The target was UPF0102 protein EYP82_06260, from Aquificota.

Target sequence: MNKRKIGIQKENLAVNYLKNKGYKIIKQNFYTKYGEIDIIAKNKDTLVFIEVRSKSYNKFGTPEETINKTKQRKIINTAKIFLKNYNLDFEEIRFDVIAIFEENINHIENAFHLE

Starting nanobody, numbered sequentially rather than by an antibody scheme: QVQLQESGGGLVQAGGSLRLTCALSERIASMSNLGWFRQPPGKEREFVASLFGDSFYIHYTDSVKGRFTISRDNAENTLYLQMNSLKTEDTAVYYCAAARRFRLEDPEYYDYWGQGTQVTVSS

Predicted complex (target, then binder):
Amino acid sequence: MNKRKIGIQKENLAVNYLKNKGYKIIKQNFYTKYGEIDIIAKNKDTLVFIEVRSKSYNKFGTPEETINKTKQRKIINTAKIFLKNYNLDFEEIRFDVIAIFEENINHIENAFHLE
Amino acid sequence: QVQLQESGGGLVQAGGSLRLTCALSERIASMSNLGWFRQPPGKEREFVASLFGDSFYIHYTDSVKGRFTISRDNAENTLYLQMNSLKTEDTAVYYCAAARRFRLEDPEYYDYWGQGTQVTVSS
């Protein structure tokens, strides 16, 4: 299975997982010149910016689920552009990661915070 | 009932500075969106600045950008507007506003308003 087809499959798994959890999908693959956000969704009054990734493993065979500061900055800046250009009704924002391995989903809420 | 009270207005010469204060009767942390608006003489109320979350997203109207700074102090339950390099065009009644939900520039979507404080900038 080529990389593009695998990426589509993972995103579909993440979208289906989120819908089953009661999230409303607002936007997928939101691109700006500063970065991209894989999924933007709403859960009740919370607007959630979601990075979808494959689980990665460190040299000890344990999962690596953190997002480096450079990637965090790109996601945050892209989220700010989304907020300026889209008039949505919500109370809070959150940044999540969905890590996927062989259809197993690990949903990490509040994966990082603003500084 | 959330009450907002502005203070710190007055008469100032062009190029001067003023700091406006808005005291909230409810915890400021319970308000997701805080803003400043102004009404110049004979004109409609217009947007000045807004702050969403714990300063995550701050937005200014173009004419005040670089001169005005919006900020909040959760411990003092207070919203501020620092106004530097004031111009005669900044003369207006200034209002603070709050909403529990995200808002940008549209005054219609803010839920709570103060009584206003007069700022007069003389040449």

All structures and binding outcomes here were predicted by computer, and none was measured.

The first design made four edits in the binder's CDR2, Gly53Arg, Asp54Ser, Tyr57Phe and His59Trp, which were computed to be strongly favorable. The pose shifted. Tyr57 had rested only against the target's Lys80, whereas Phe57 settled among Ile76, Ala79, Lys80, Leu83, Ile93 and Leu114, a largely hydrophobic patch that probably suited a ring with no hydroxyl to bury. His59 had grazed the target's Lys84, but the broader Trp59 covered Lys80, Leu83 and Lys84. Two previously idle positions also engaged the target: Arg53 formed a salt bridge with Glu92 and a hydrogen bond to the Glu91 backbone, and Ser54 met Leu114. No single edit could be credited, and all four entered the running best.

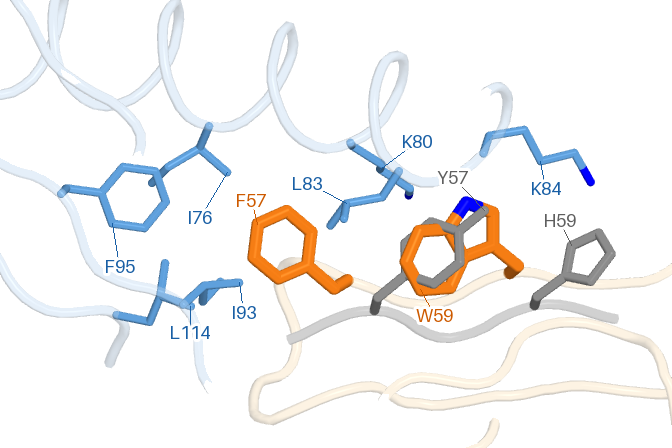
Tyr57Phe and His59Trp near the target's Ile76, Lys80, Leu83, Lys84 and Ile93, with old side chains gray, new ones orange and target residues blue. Throughout, dashed lines are the polar contacts of just the one model drawn; the discussion ignores those that don't recur across predictions.

Arg53Ile with Phe56Val was computed to be very unfavorable. Isoleucine kept neither of arginine's bonds to the target's Glu91 and Glu92, and valine still touched the target's Leu114 but no longer reached Ile76. Either the lost charge pair or the smaller hydrophobic surface could have been responsible.

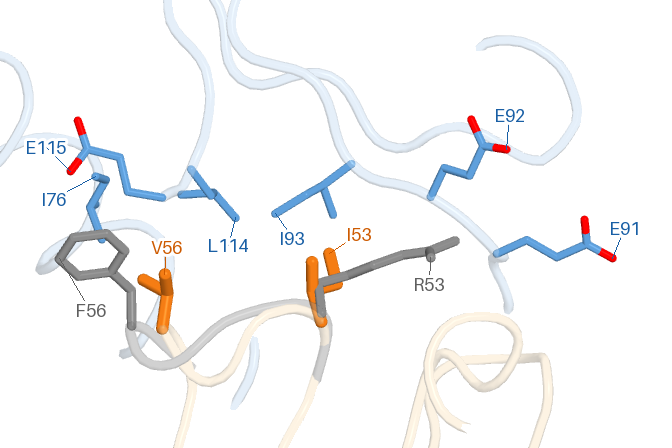
Phe56Val and Arg53Ile with the target's Ile76, Glu91, Glu92 and Leu114.

Next came Ser55Arg, Phe56Ile, Phe57Trp and Arg103Tyr, a combination computed to be highly unfavorable. The binder could not be placed reliably, so its new contacts were unknown. The edits had replaced both phenylalanines on the target's hydrophobic patch, removed the arginine paired with its Asp89, and put a long side chain near its Glu115.

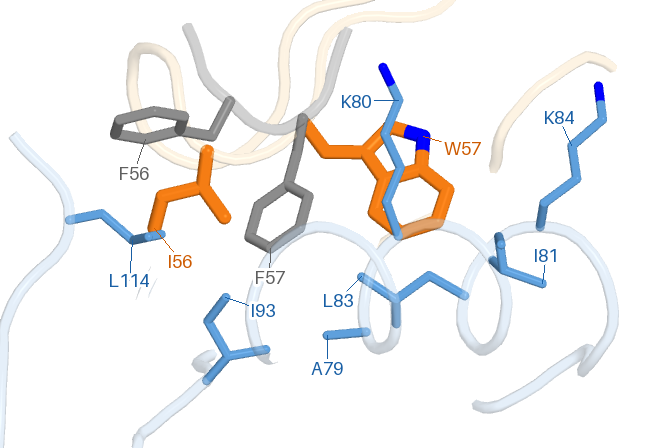
Phe57Trp and Phe56Ile, laid onto the earlier design's pose, near the target's Ala79, Lys80, Leu83, Ile93 and Leu114.

Adding two hydroxyls, through Phe52Tyr and Phe102Tyr, was computed to be sharply unfavorable and left the binding mode uncertain. Both original rings had lain against the target's Phe90, with Phe52 also touching Ile93 and Phe102 touching Leu83. A hydroxyl buried among such groups gives up water without gaining a partner, which may have been the trouble at either position.

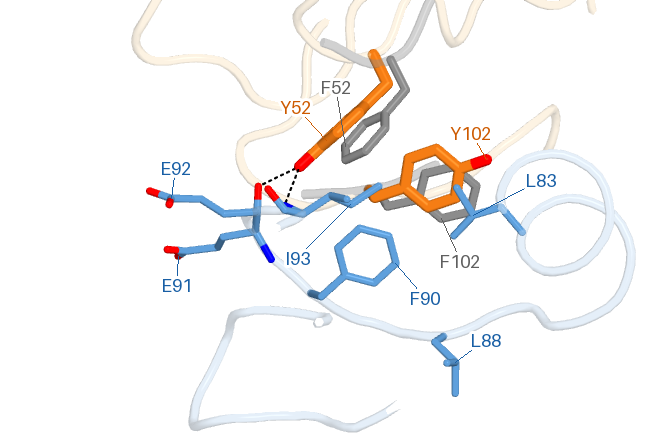
Phe102Tyr and Phe52Tyr beside the target's Leu83, Phe90 and Ile93.

Ser32Lys in CDR1, together with Tyr109Leu in CDR3, was computed to be favorable, and this design became the running best. Serine had hydrogen-bonded to the backbone of the target's Glu91. Lysine instead lay along Glu91 and Glu92 and formed a salt bridge with the latter, a plausible match for this acidic stretch, although the binder's Arg53 and Arg101 gave up some contacts. Position 109 had no lasting contact before or after, so its contribution was unclear.

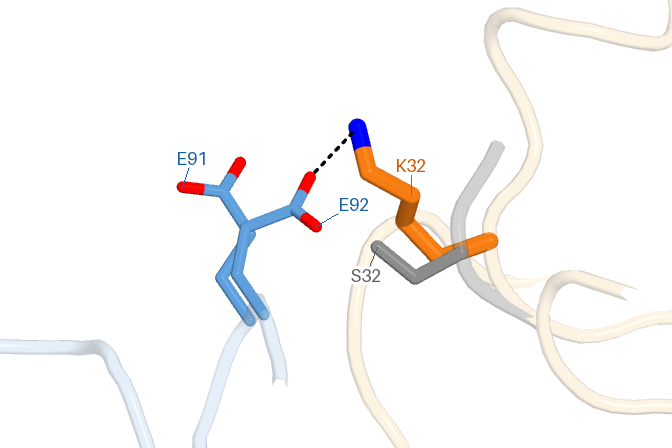
Ser32Lys next to the target's Glu91 and Glu92.

The following design combined the reversion Lys32Ser with Ile58Asp, and the pair was computed to be favorable. Serine traded the salt bridge for its old bond to the target's Glu91 backbone. Ile58 had held the target's Lys80 only through a backbone hydrogen bond, while Asp58 kept that bond and added a salt bridge. The binder's Ser54 also met the target's Leu114, and Arg101 again leaned on Asp89. The new charge pair was a likely contributor, though it was not tested alone. Both edits joined the running best, which retained Leu109.

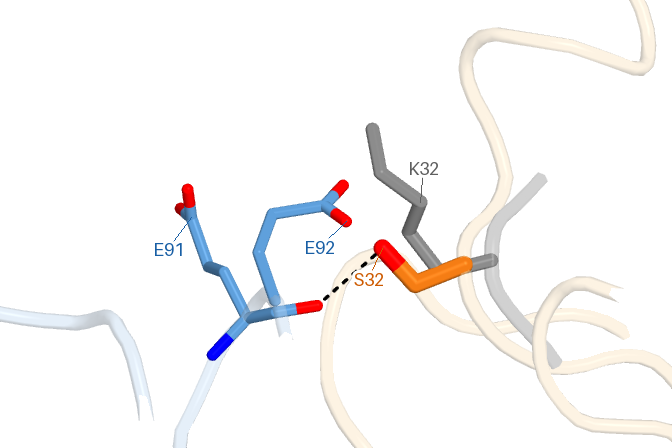
Lys32Ser next to the target's Glu91 and Glu92.

For Asp58Glu with Arg100His, the computed result was strongly unfavorable. Glutamate preserved the backbone bond to the target's Lys80 but lost the salt bridge, suggesting that an extra methylene misplaced the charge. The binder's Ser54 also left the target's Leu114. Position 100 only brushed the target's Glu91 with either side chain, but its edit could not be ruled out as a cause.

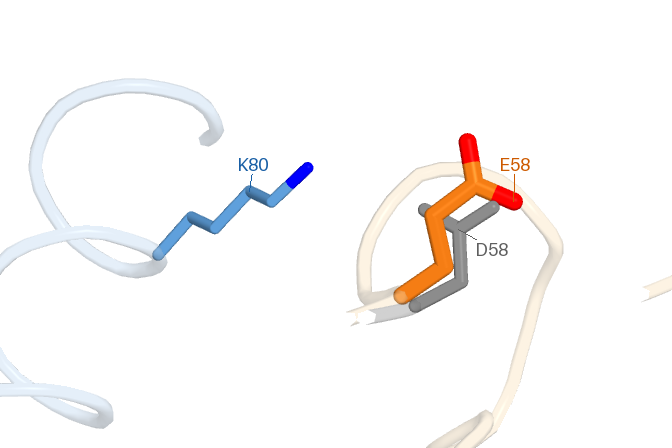
Asp58Glu beside the target's Lys80.

Ser32Tyr, Phe102Leu, Arg103Tyr and Glu105Leu were together computed to be very unfavorable, with no dependable placement of the binder. In the running best, Arg103 and Glu105 had paired with the target's Asp89 and Lys84, Phe102 had covered its Leu83 and Phe90, and Ser32 had bonded to its Glu91 backbone. Removing complementary charges while reshaping the other contacts was probably too much.

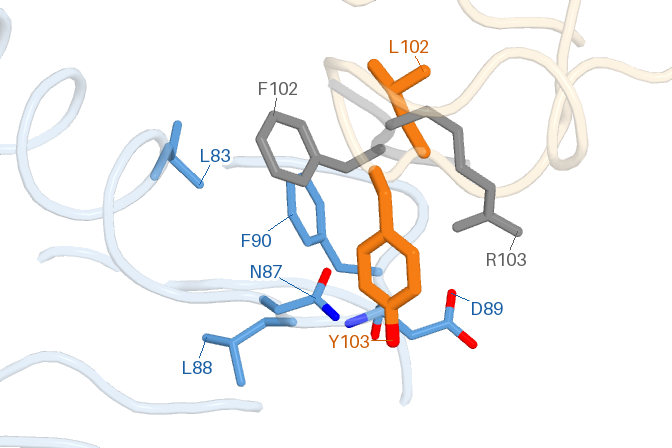
Phe102Leu and Arg103Tyr near the target's Leu83, Asp89 and Phe90.

A design carrying Trp59Val and Leu104Tyr was also computed to be highly unfavorable. Tryptophan had spanned the target's Lys80, Leu83 and Lys84, where a flat ring could lie along the lysines' hydrocarbon stems. Valine held none of them, and the salt bridges from the binder's Asp58 and Glu105 disappeared too. Tyr104 touched the target's Lys84 as leucine had, so the missing tryptophan seemed the likelier cause.

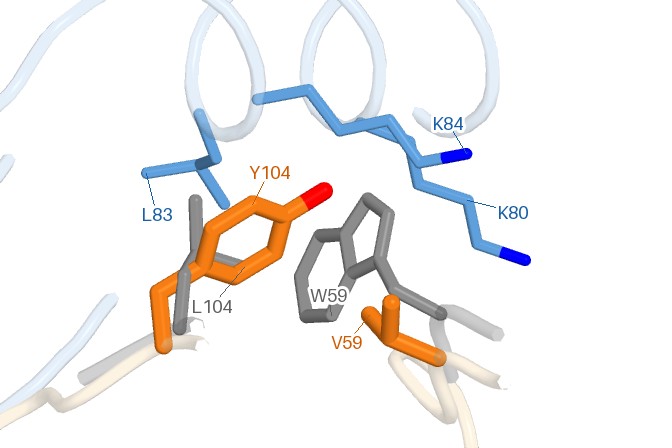
Trp59Val and Leu104Tyr with the target's Lys80, Leu83 and Lys84.

Phe56Tyr and Phe57Ile were computed to be unfavorable as a pair. Tyr56 kept the target's Glu115 but lost Ile76, Leu114 and a backbone bond to Lys80. Ile57 reached only Lys80 and Leu114 of the patch that phenylalanine had filled, suggesting that hydrophobicity without the right shape was not enough.

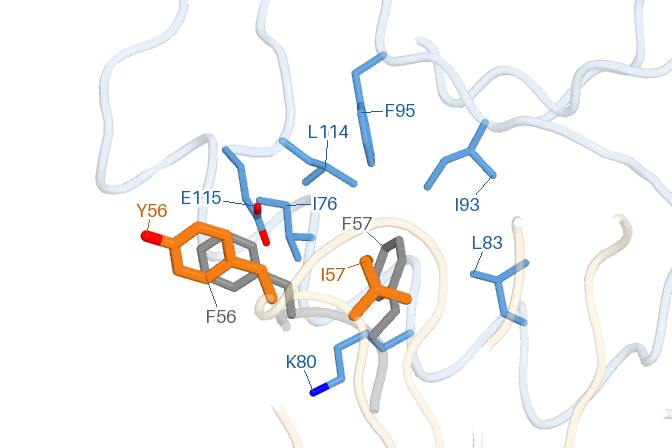
Phe57Ile and Phe56Tyr among the target's Ile76, Lys80, Leu83, Ile93, Leu114 and Glu115.

Arg101Pro, made alone, was computed to be strongly unfavorable. Despite the like charge of the target's Lys42 nearby, arginine had formed salt bridges with Asp45, Asp89 and Glu91, bonded to the Asp89 backbone and rested against Phe90. Proline merely skimmed that loop. The acidic cluster apparently needed a long, positive partner, and proline may also have constrained CDR3.

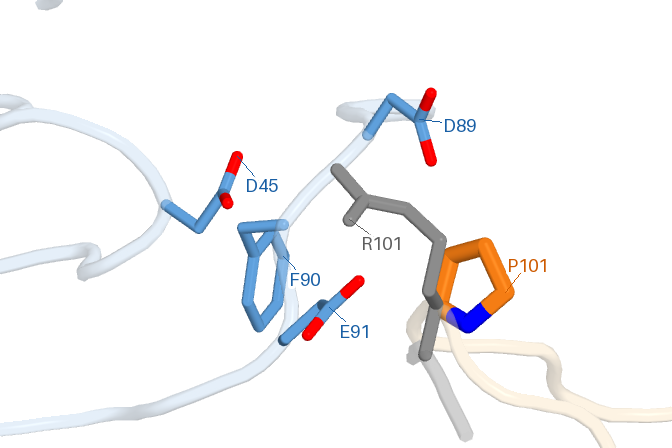
Arg101Pro facing the target's Asp45, Asp89, Phe90 and Glu91.

Another single edit, Phe52Trp, was computed to be unfavorable by a wide margin. The larger ring kept the target's Phe90 and Ile93 and added Glu92, but the binder's Phe57 lost contact with the target's Lys80, and Arg101 stopped resting against Asp89. The extra bulk probably disturbed the fit of the surrounding residues.

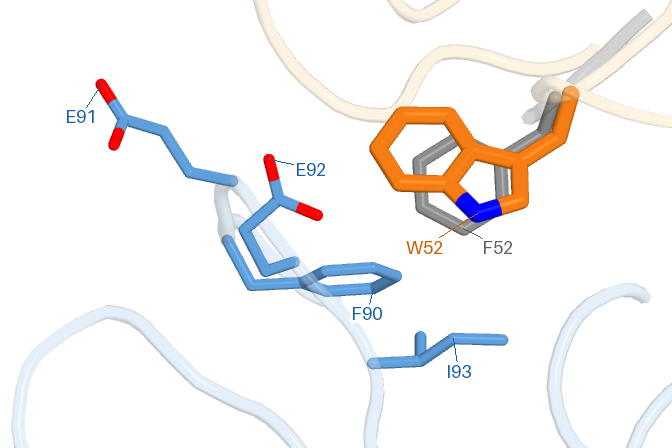
Phe52Trp against the target's Phe90, Glu91, Glu92 and Ile93.

Removing a side chain with Phe57Gly had a large unfavorable computed effect. Glycine left the hydrophobic patch and scarcely reached the target's Lys80. The binder's Phe56 picked up the target's Ile93 and Phe95, and Phe52 picked up Glu91, but these did not compensate. This lone edit gave direct support for the importance of Phe57.

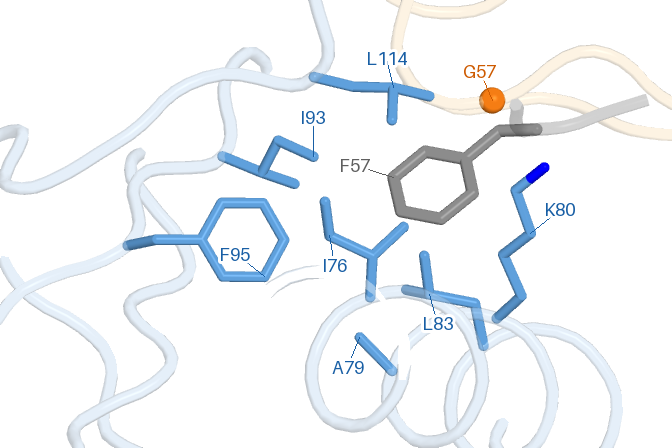
Phe57Gly amid the target's Ile76, Ala79, Lys80, Leu83, Ile93 and Leu114.

Phe57Tyr, paired with Leu104Arg, was computed to be very unfavorable. Tyrosine touched only the target's Lys80 and Lys84, while the binder's Phe56 moved onto Lys80, Leu83 and Ile93, much as in the starting design. The binder's Asp58 lost both its bonds to Lys80. Arg104 kept leucine's contact with the target's Lys84 and added a bond to its backbone. The hydroxyl probably kept ring 57 out of the patch, though placing arginine beside lysine may also have hurt.

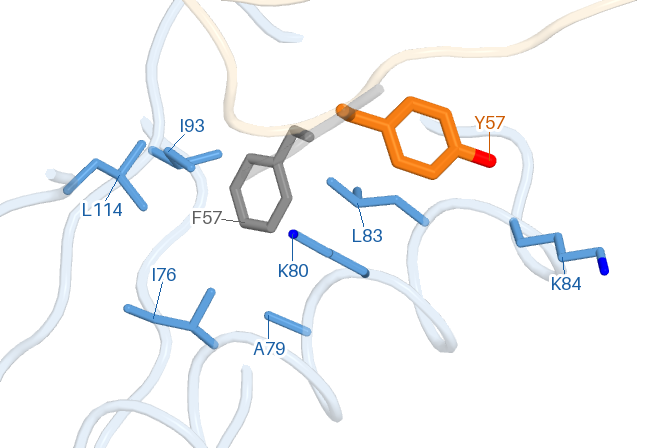
Phe57Tyr near the target's Ile76, Lys80, Leu83, Lys84 and Ile93.

Asn33Thr, in CDR1, was computed to be favorable and was carried into the running best. Neither side chain made a persistent contact with the target, although the binder's Ser55 gained a hydrogen bond to the target's Glu115. The contacts did not directly explain the gain, which may have come from a change in loop positioning.

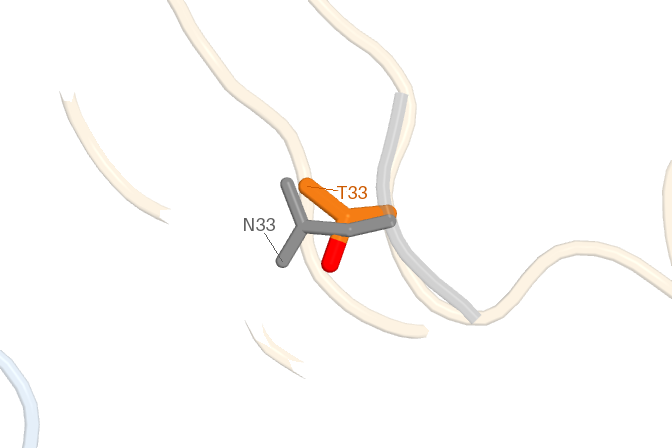
Asn33Thr, with no target residue close enough to be drawn.

Asp58Ser, Arg100Trp, Phe102Glu and Leu104Tyr made a design computed to be strongly unfavorable, and its position on the target was unresolved. Serine removed the charge that had paired with the target's Lys80, and glutamate put a charge where a ring had met its Leu83 and Phe90. Either could have been costly, as could the new rings at binder positions 100 and 104, previously near the target's Glu91 and Lys84, respectively.

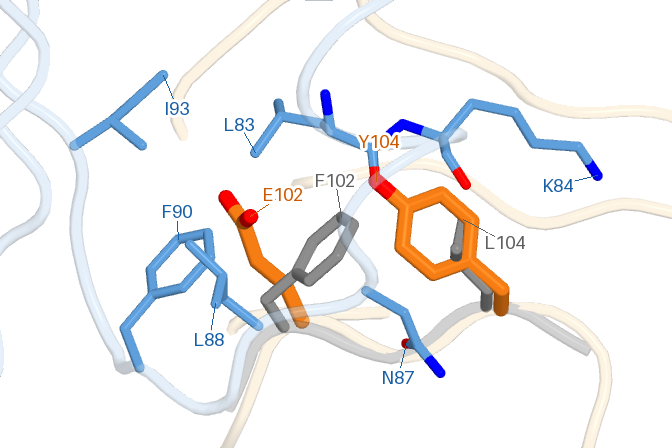
Phe102Glu and Leu104Tyr, laid onto the earlier design's pose, near the target's Leu83, Lys84, Asn87 and Phe90.

Phe52Tyr, Asp58Glu, Arg100Asp and Leu104Trp were computed to be highly unfavorable in combination. Tyr52 lost the target's Leu83, Phe90 and Ile93, and Glu58 lost Lys80, echoing the earlier designs with these edits. Asp100 stayed at the fringe of the target's Glu91, now with a like charge, while Trp104 kept Lys84 and exchanged Asn87 for Leu83. The binder's residues 54 to 56 also shed contacts, so the damage could not be assigned to one edit.

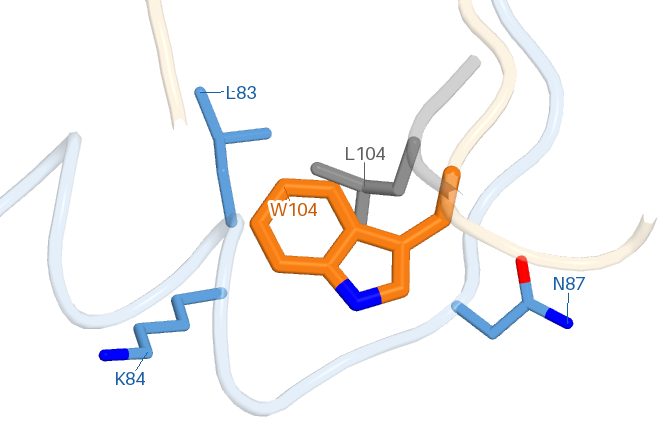
Leu104Trp beside the target's Leu83, Lys84 and Asn87.

The best design overall was the one that introduced Asn33Thr, and it also carried Gly53Arg, Asp54Ser, Tyr57Phe, Ile58Asp, His59Trp and Tyr109Leu. It was computed to be far more favorable than the start, with a confidently predicted interface.

Final sequence: QVQLQESGGGLVQAGGSLRLTCALSERIASMSTLGWFRQPPGKEREFVASLFRSSFFDWYTDSVKGRFTISRDNAENTLYLQMNSLKTEDTAVYYCAAARRFRLEDPELYDYWGQGTQVTVSS

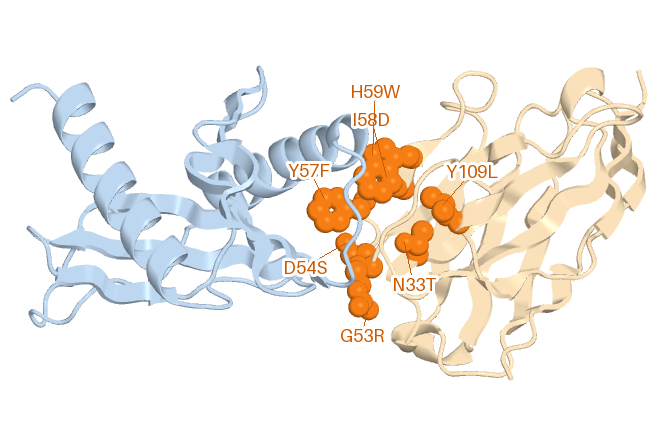
The final complex, with the target pale blue, the binder pale orange and side chains that differ from the start as orange spheres.

For this target, the predictions favored an aromatic core ringed by complementary charges. In the binder, that meant Phe57 on the patch formed by the target's Ile76, Ala79, Leu83, Ile93 and Leu114, with Phe56 alongside. Phe52 and Phe102 covered the target's Leu83 and Phe90, and Trp59 lay across its Lys80 and Lys84. Around them, the predictions favored binder arginines at 53, 101 and 103 for the target's Glu92, Asp45 and Asp89, a short aspartate at 58 for Lys80, and glutamate at 105 for Lys84. The best design also kept Leu104 and small polar residues at 32, 33, 54 and 55.

The predictions argued against adding hydroxyls to the core phenylalanines, shrinking the aromatic residues, enlarging Phe52, lengthening Asp58 or removing the paired charges. The evidence was most direct at binder positions 33, 52, 57 and 101, which were edited alone, while the other preferences were inferred from combined edits.